The target is a predicted transcriptional regulator from bacteria.

Target sequence: MEKKNVSKGDIAIGQRIRKIREEKSMTQKKLAEKVMVSPSSITRLESGQTMVSVFTIIKIAEVLNTSISFLLSGDEDDLNKSDILEIAKKLDRCTTEQREILLQSFGNILDAFFLS

Starting binder sequence: PDDPNETPEEKRERRRKQRRMRILMAALLRAMILILDFVLNARTPAQTERYLGMIQEAVDDVEAAAPPDKKPEGMRLLREAVQIAIELVKAQN

The predicted pose of the binder on its target:
């Protein structure tokens, strides 16, 4: 869920999300609607009060038409989009049980490596 | 664009960290693809052995790229995912 004890790196993620959302003239409410989270979750994320899962950040990147690498690290050299799509396609070929278990496991791994 | 208050040394450190995270993400996504291929495609013990060999190589690449502060928990969870995949393949065969 949300984490309240965020690092400087995690705060920067929220700041990049806010910057891109504002550049696209999208409200926090509209972003929250498209990502299917509460508006307060977006507000707290962008202000650096909390952090969300990498999977939620992936959804935000898709909605904002920006890269996950940029949101996570500010890296404008994004080479990971095709691999993420490949993972999504392979997960769709899994049974429901396989997909749910692996999705949870992969999410925990991503959060451990890329969030505080 | 760059933080205007950022020193040249802070900028170099930021870009080095970005490069490390990019390498780590690529290695990790490749490991996940191999885990998924294993779950989707392994039918025989010989195939399982071959996939686990490729997965171990990818896991080693993740470990080499992982920052020291993330390595213990991240690698524990990654190795757990491999064990989960082994159990899923056993259940379907």

All structures and effects on binding described here are computed predictions, not measurements.

## Step 1

What does L28→A + L40→F + L77→K do to the starting binder?

Predicted affinity is essentially unchanged, so the starting binder remains the working design. Alanine at 28, in the binder's first helix, gives up leucine's contacts with target I109, F113 and F114. F40 lies against target K90, R93 and C94 as leucine did, and K77 still meets target N108 and I109. The lost packing may be dispensable, or offset by the other substitutions.

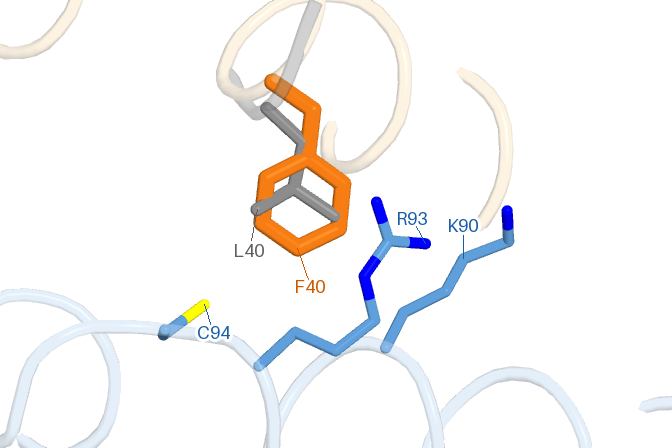
L40→F beside target K90, R93 and C94, with the old side chain gray, the new one orange and target residues blue. The close-ups each come from a single predicted structure, whose polar contacts are dashed; the discussion ignores those that don't recur across predictions.

## Step 2

How does the binder fare with L28→Q + V62→A?

The pair is computed to be neutral and is not kept. Polar Q28 retains only target F113 of leucine's three partners, while alanine at 62, in the second helix, no longer reaches F113. Several other binder residues surround that ring, which may explain the tolerance.

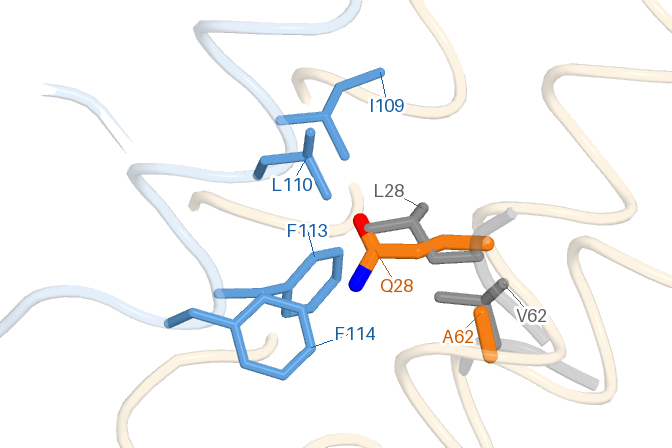
L28→Q and V62→A near target I109, L110, F113 and F114.

## Step 3

What follows from I35→L + A58→S?

Affinity is expected to stay about level, and the working design stands. Leucine rests on target F106 just as its isomer did, and binder position 58 has no lasting target contact as either alanine or serine.

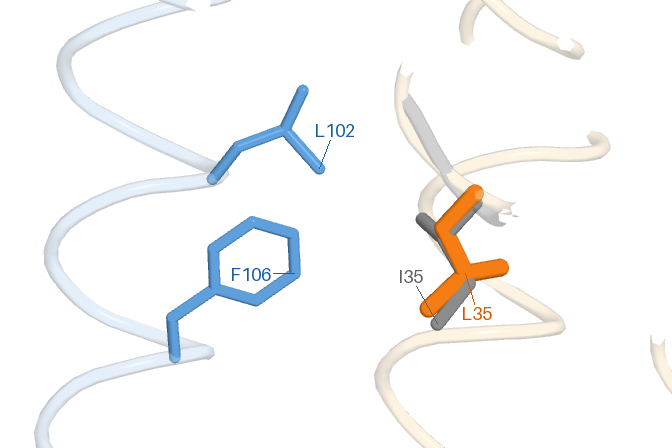
I35→L beside target L102 and F106.

## Step 4

How does M32→I + M75→R affect the complex?

This pair is predicted to stabilize the complex and becomes the working design. The shorter I32 keeps target I87 and F106 but loses I109 and L110. In the third helix, R75 leaves target F113, which methionine touched, and binder L78 now meets that ring. With more contacts lost than gained, the interface does not readily explain the improvement, and neither substitution can be credited alone.

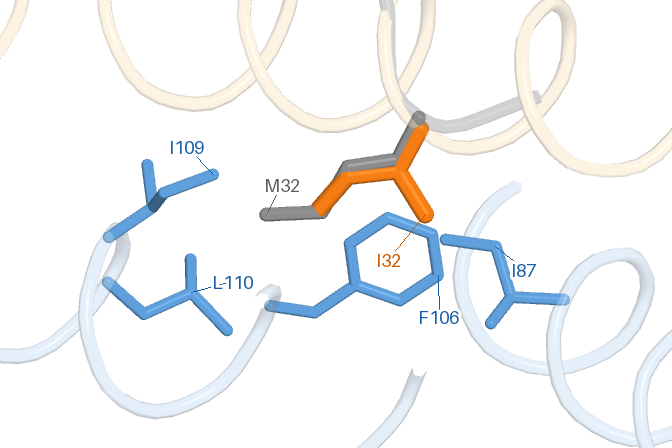
M32→I among target I87, F106, I109 and L110.

## Step 5

What is the effect of P1→N + I35→T?

Predicted binding hardly shifts, and neither substitution is adopted. The binder's first residue loses only a glancing contact with target K19. Threonine, branched like isoleucine but smaller and more polar, still touches target F106, suggesting that position 35 accepts some variety.

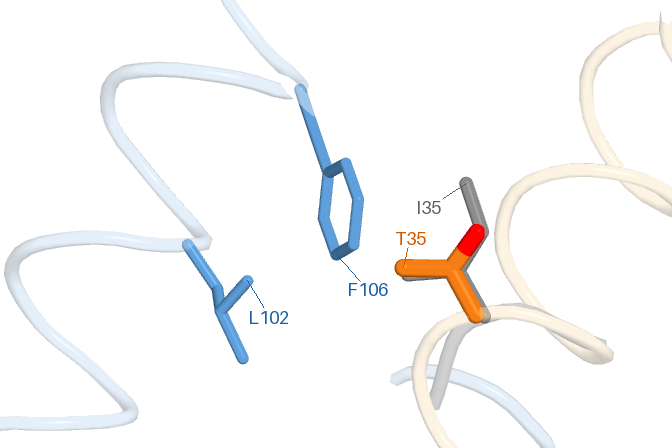
I35→T next to target L102 and F106.

## Step 6

What happens with I32→V + Q92→F?

The combination is computed to be unfavorable and is dropped. Valine still touches target I87 and F106, though with one carbon fewer. Phenylalanine at 92 cannot make glutamine's hydrogen bond to target Q98 and finds no steady partner instead. Thinner packing, the missing bond or both could be responsible.

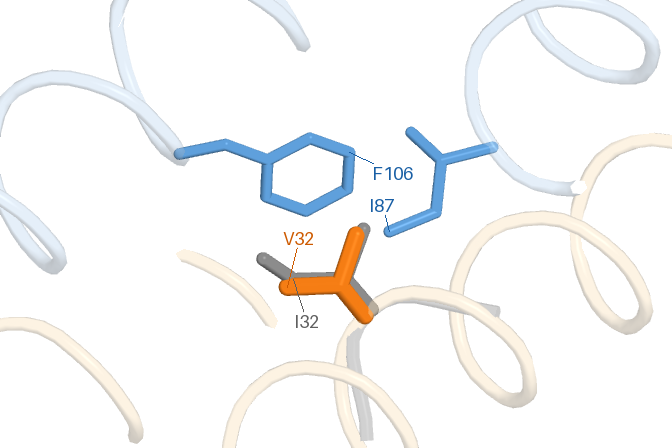
I32→V against target I87 and F106.

## Step 7

Where does L28→I + L36→E + N41→S leave the binder?

Predicted affinity is far lower, and the variant is discarded. No reliable bound arrangement emerges, so its contacts are unknown. Previously, binder L28 met target I109, L110 and F113, N41 only grazed target R93, and L36 nestled among target I87, K90, L91 and F106. Putting a carboxylate in that largely hydrophobic pocket is the likeliest cause, since burying a charge means stripping away its water.

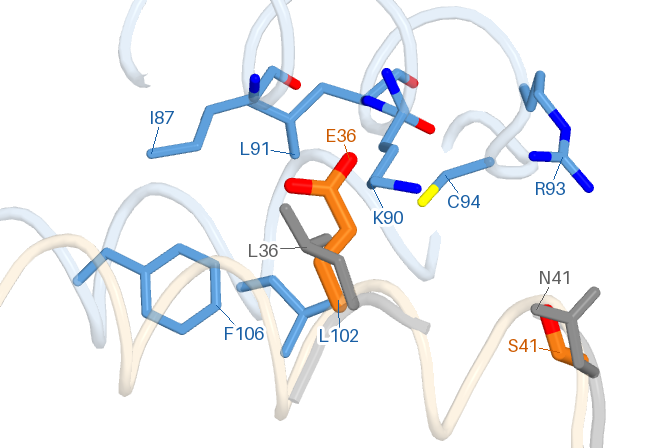
L36→E and N41→S, overlaid on the earlier design's pose, with target I87, K90, L91, R93, C94, L102 and F106.

## Step 8

What comes of I33→R + L78→H?

These substitutions are expected to reduce affinity and are left behind. Binder I33 spanned target D83, E86, I87 and K90, whereas arginine touches only the like-charged K90, despite the acidic residues nearby. H78 keeps target I109 and F113 but offers them a more polar surface. Either change may weaken hydrophobic packing.

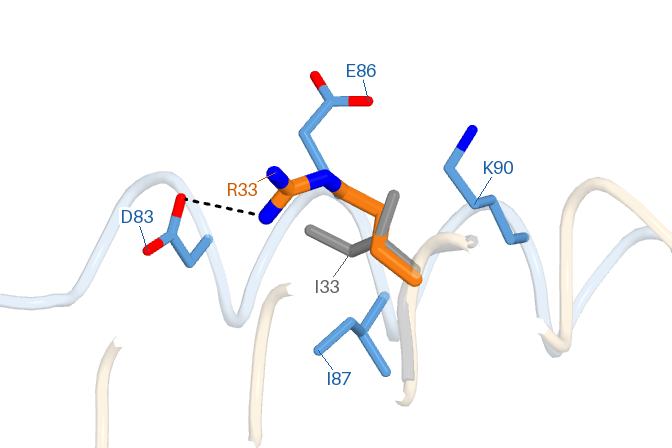
I33→R near target D83, E86, I87 and K90.

## Step 9

How does the design respond to P1→K + L36→R?

The pair is predicted to impair binding severely, with no dependable docked structure, and the working design stays. Binder P1 hardly touched the target and was replaced harmlessly in step 5, so suspicion falls on losing L36 from between target I87, L91 and F106. Together with step 7, this suggests that the pocket accepts neither charge.

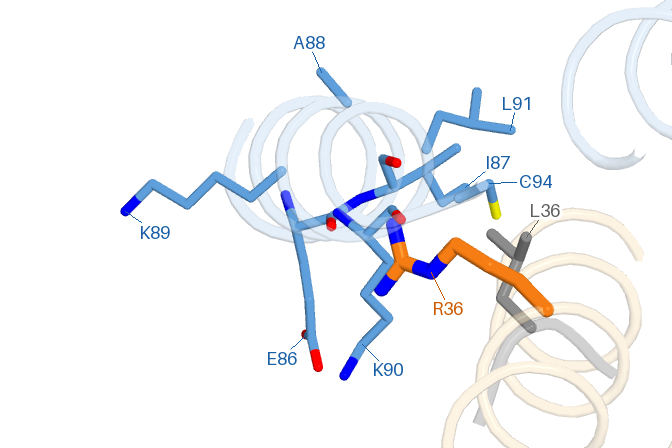
L36→R, overlaid on the earlier design's pose, with target E86 through L91 and C94.

## Step 10

What does A26→P + L28→A + L88→F bring?

The trio is predicted to destabilize the complex and is set aside. P26 brushes target N80 and D83, but proline lacks the backbone NH that a helix needs. A28 retains just a faint contact with target L110, although that substitution was tolerated in step 1. F88 adds target E97 and I101 to leucine's Q98 and L102. Helix strain or the bulkier ring could explain the decline.

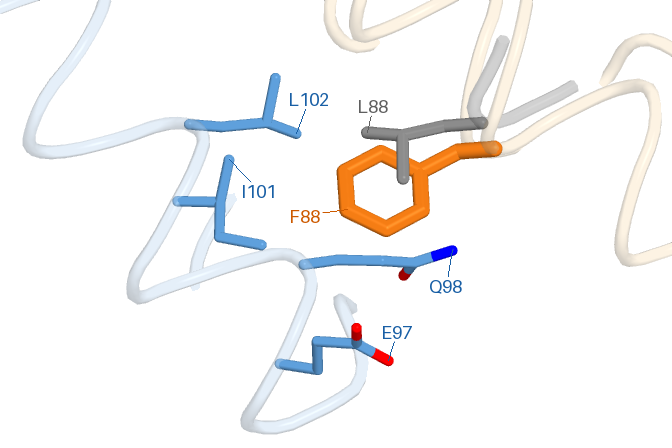
L88→F beside target E97, Q98, I101 and L102.

## Step 11

What results from I84→A + L88→N in the binder's third helix?

The modelled effect on binding is negligible, so the working design is retained. A84 loses isoleucine's contact with target I101. N88 leaves target L102 but forms a hydrogen bond to target Q98, while binder Q92 loses its own bond to that residue. Position 88 apparently tolerates a small polar side chain.

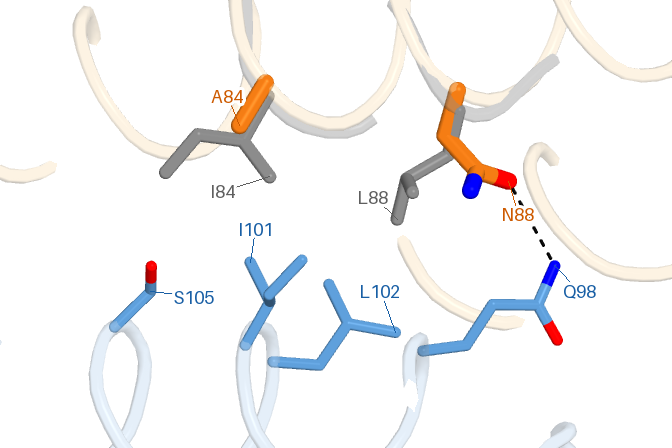
L88→N and I84→A near target Q98, I101, L102 and S105.

## Step 12

How does I33→D + L40→I + K70→A turn out?

Predicted affinity is lower, and the set is not carried forward. D33 forms a salt bridge with target K90 but abandons D83, E86 and I87. I40 keeps target K90 and R93 while losing C94. A70 loses lysine's packing on target F113 and its hydrogen bond to the backbone of target L115. An exposed salt bridge probably cannot repay so much lost contact.

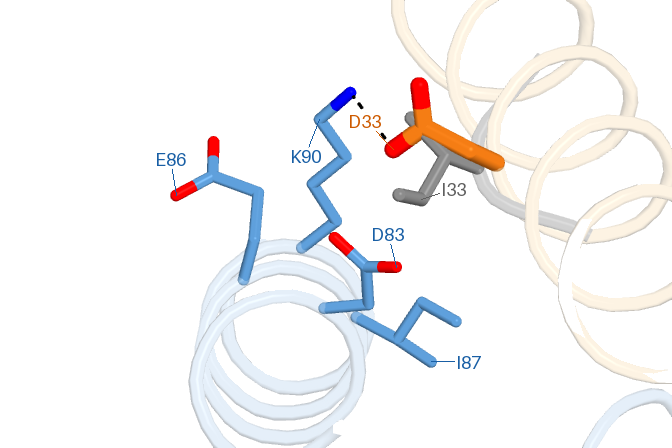
I33→D with target D83, E86, I87 and K90.

## Step 13

What is the outcome of L40→A + G74→F + A81→L?

The set is computed to be strongly unfavorable and is rejected. A40 merely grazes target R93, where leucine covered K90, R93 and C94. Two small binder residues that scarcely reached the target grow: F74 meets target A112 and F113, and L81 meets target S105, F106 and I109. Meanwhile binder Q18 loses target S73 and D75. The added bulk may shift the binder, though the lost packing at 40 could matter too.

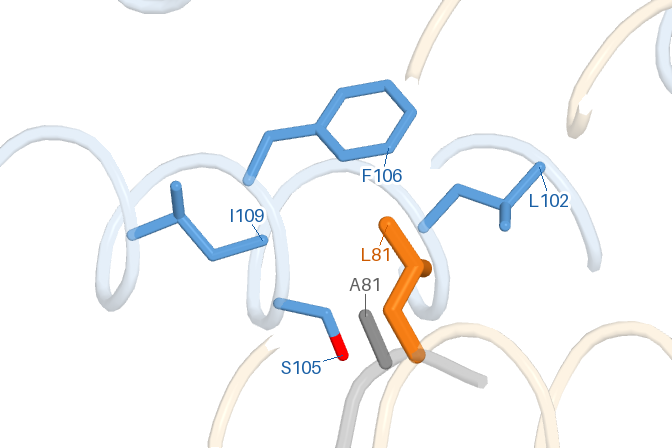
A81→L facing target L102, S105, F106 and I109.

## Step 14

What does the binder make of L78→I + L88→F?

Binding is predicted to be impaired, so the working design holds. I78 keeps leucine's partners, target I109 and F113, and F88 again extends to target E97 and I101. The contacts offer no clear reason, but this is the second decline involving F88, now without proline.

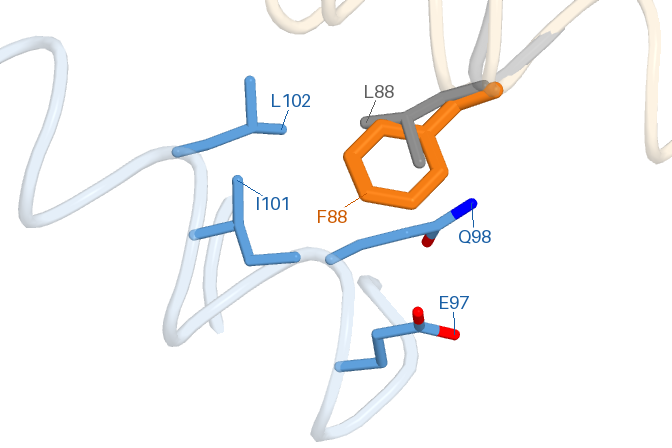
L88→F against target E97, Q98, I101 and L102.

## Step 15

How does I32→M + K70→I + L77→V play out?

This set is expected to enhance affinity and becomes the working design, with R75 retained from step 4. Flexible M32 regains target I109 and L110 alongside I87 and F106. I70 stays on target F113 without lysine's hydrogen bond to L115, and V77 adds target A112 to N108 and I109. Binder A81 also settles against target I109. Closer hydrophobic packing plausibly outweighs the lost bond, though the credit cannot be divided.

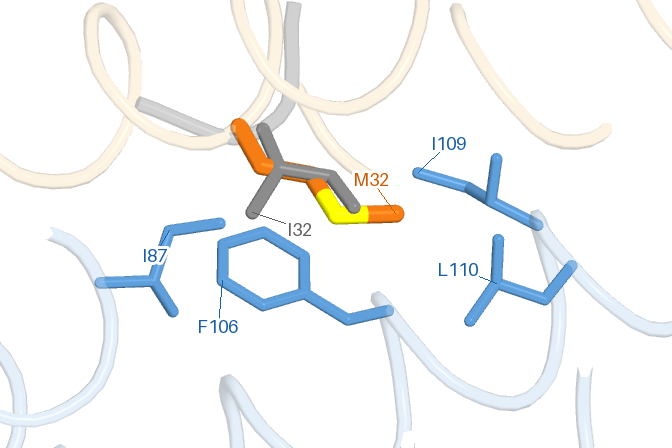
I32→M among target I87, F106, I109 and L110.

## Step 16

What changes with I70→K + L88→F?

Affinity is predicted to fall, and the pair is not kept. K70 restores the hydrogen bond to target L115, and F88 adds target E97 and Q98 to I101 and L102. However, binder V77 loses target A112 and binder A81 loses target I109, hinting that the third helix sits less snugly.

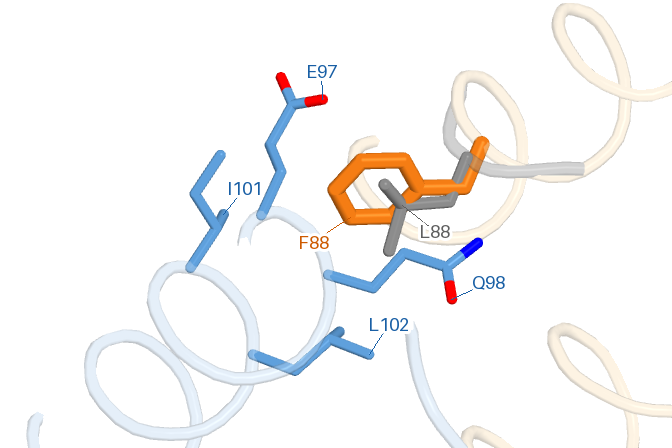
L88→F, with the old binder overlaid on the new pose, beside target E97, Q98, I101 and L102.

## Step 17

What about I70→K + V77→L + L88→F?

This too is computed to be unfavorable, leaving the working design in place. K70 and F88 make the same contacts as in step 16, L77 touches target N108 and I109 but not A112, and binder A81 again loses target I109. F88 has now accompanied four declines, which suggests a poor fit despite its wider reach, although it never appears alone.

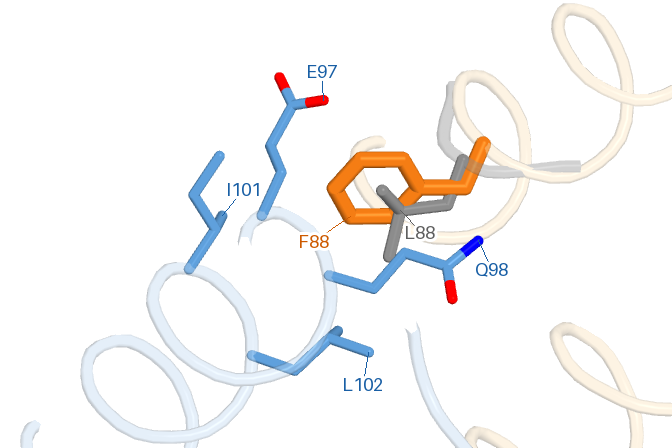
L88→F near target E97, Q98, I101 and L102, with the old binder overlaid on the new pose.

## Step 18

What does M32→I + I70→K do?

The pair is predicted to destabilize the complex and is not adopted. I32 keeps target I87, F106 and L110 but loses I109, while K70 recovers its bond to target L115. Since V77 stays, M32 and I70 appear preferable as a pair here, even though I32 was part of the gain in step 4.

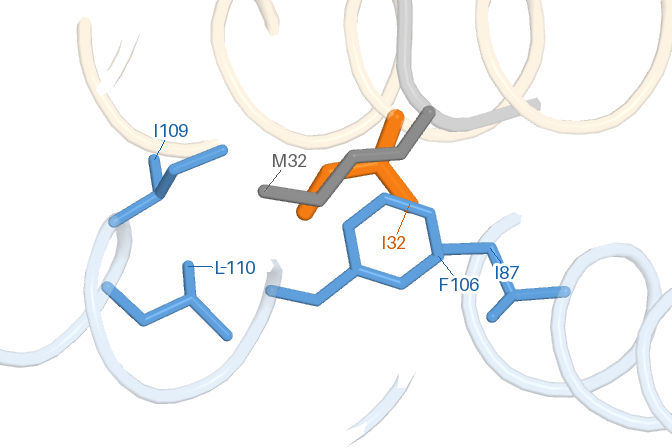
M32→I beside target I87, F106, I109 and L110.

## What the predictions favor

The best design is that of step 15, carrying K70→I + M75→R + L77→V, with methionine back at 32. Its predicted binding is far better than the starting binder's.

Final binder sequence: PDDPNETPEEKRERRRKQRRMRILMAALLRAMILILDFVLNARTPAQTERYLGMIQEAVDDVEAAAPPDIKPEGRRVLREAVQIAIELVKAQN

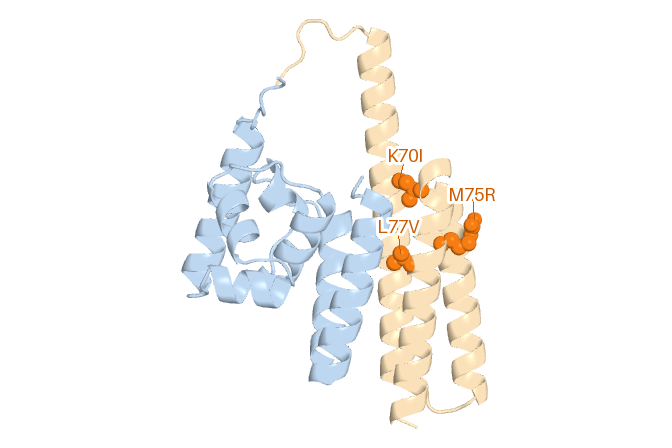
The whole final complex, with the target pale blue, the binder pale orange and side chains that differ from the start as orange spheres.

The predictions favor a mostly hydrophobic face against the target's C-terminal helices. Binder position 36 looks most demanding, with leucine among target I87, L91 and F106. Around it, the favored design has long, flexible methionine at 32, isoleucine at 33, and a large nonpolar residue at 40 over target K90, R93 and C94. Along target I109, A112 and F113, it uses aliphatic I70, V77 and L78, with small residues at 74 and 81. Binder D37 and Q92 supply polar links to target K90 and Q98, while positions 28, 35 and 62 appear more forgiving.

With the caution that every substitution was tested in company, the predictions argue against charge at binder positions 33 and 36, proline at 26, phenylalanine at 88, and bulk at 74 and 81 combined with a trimmed 40. Extra contacts or a new salt bridge do not by themselves raise predicted affinity.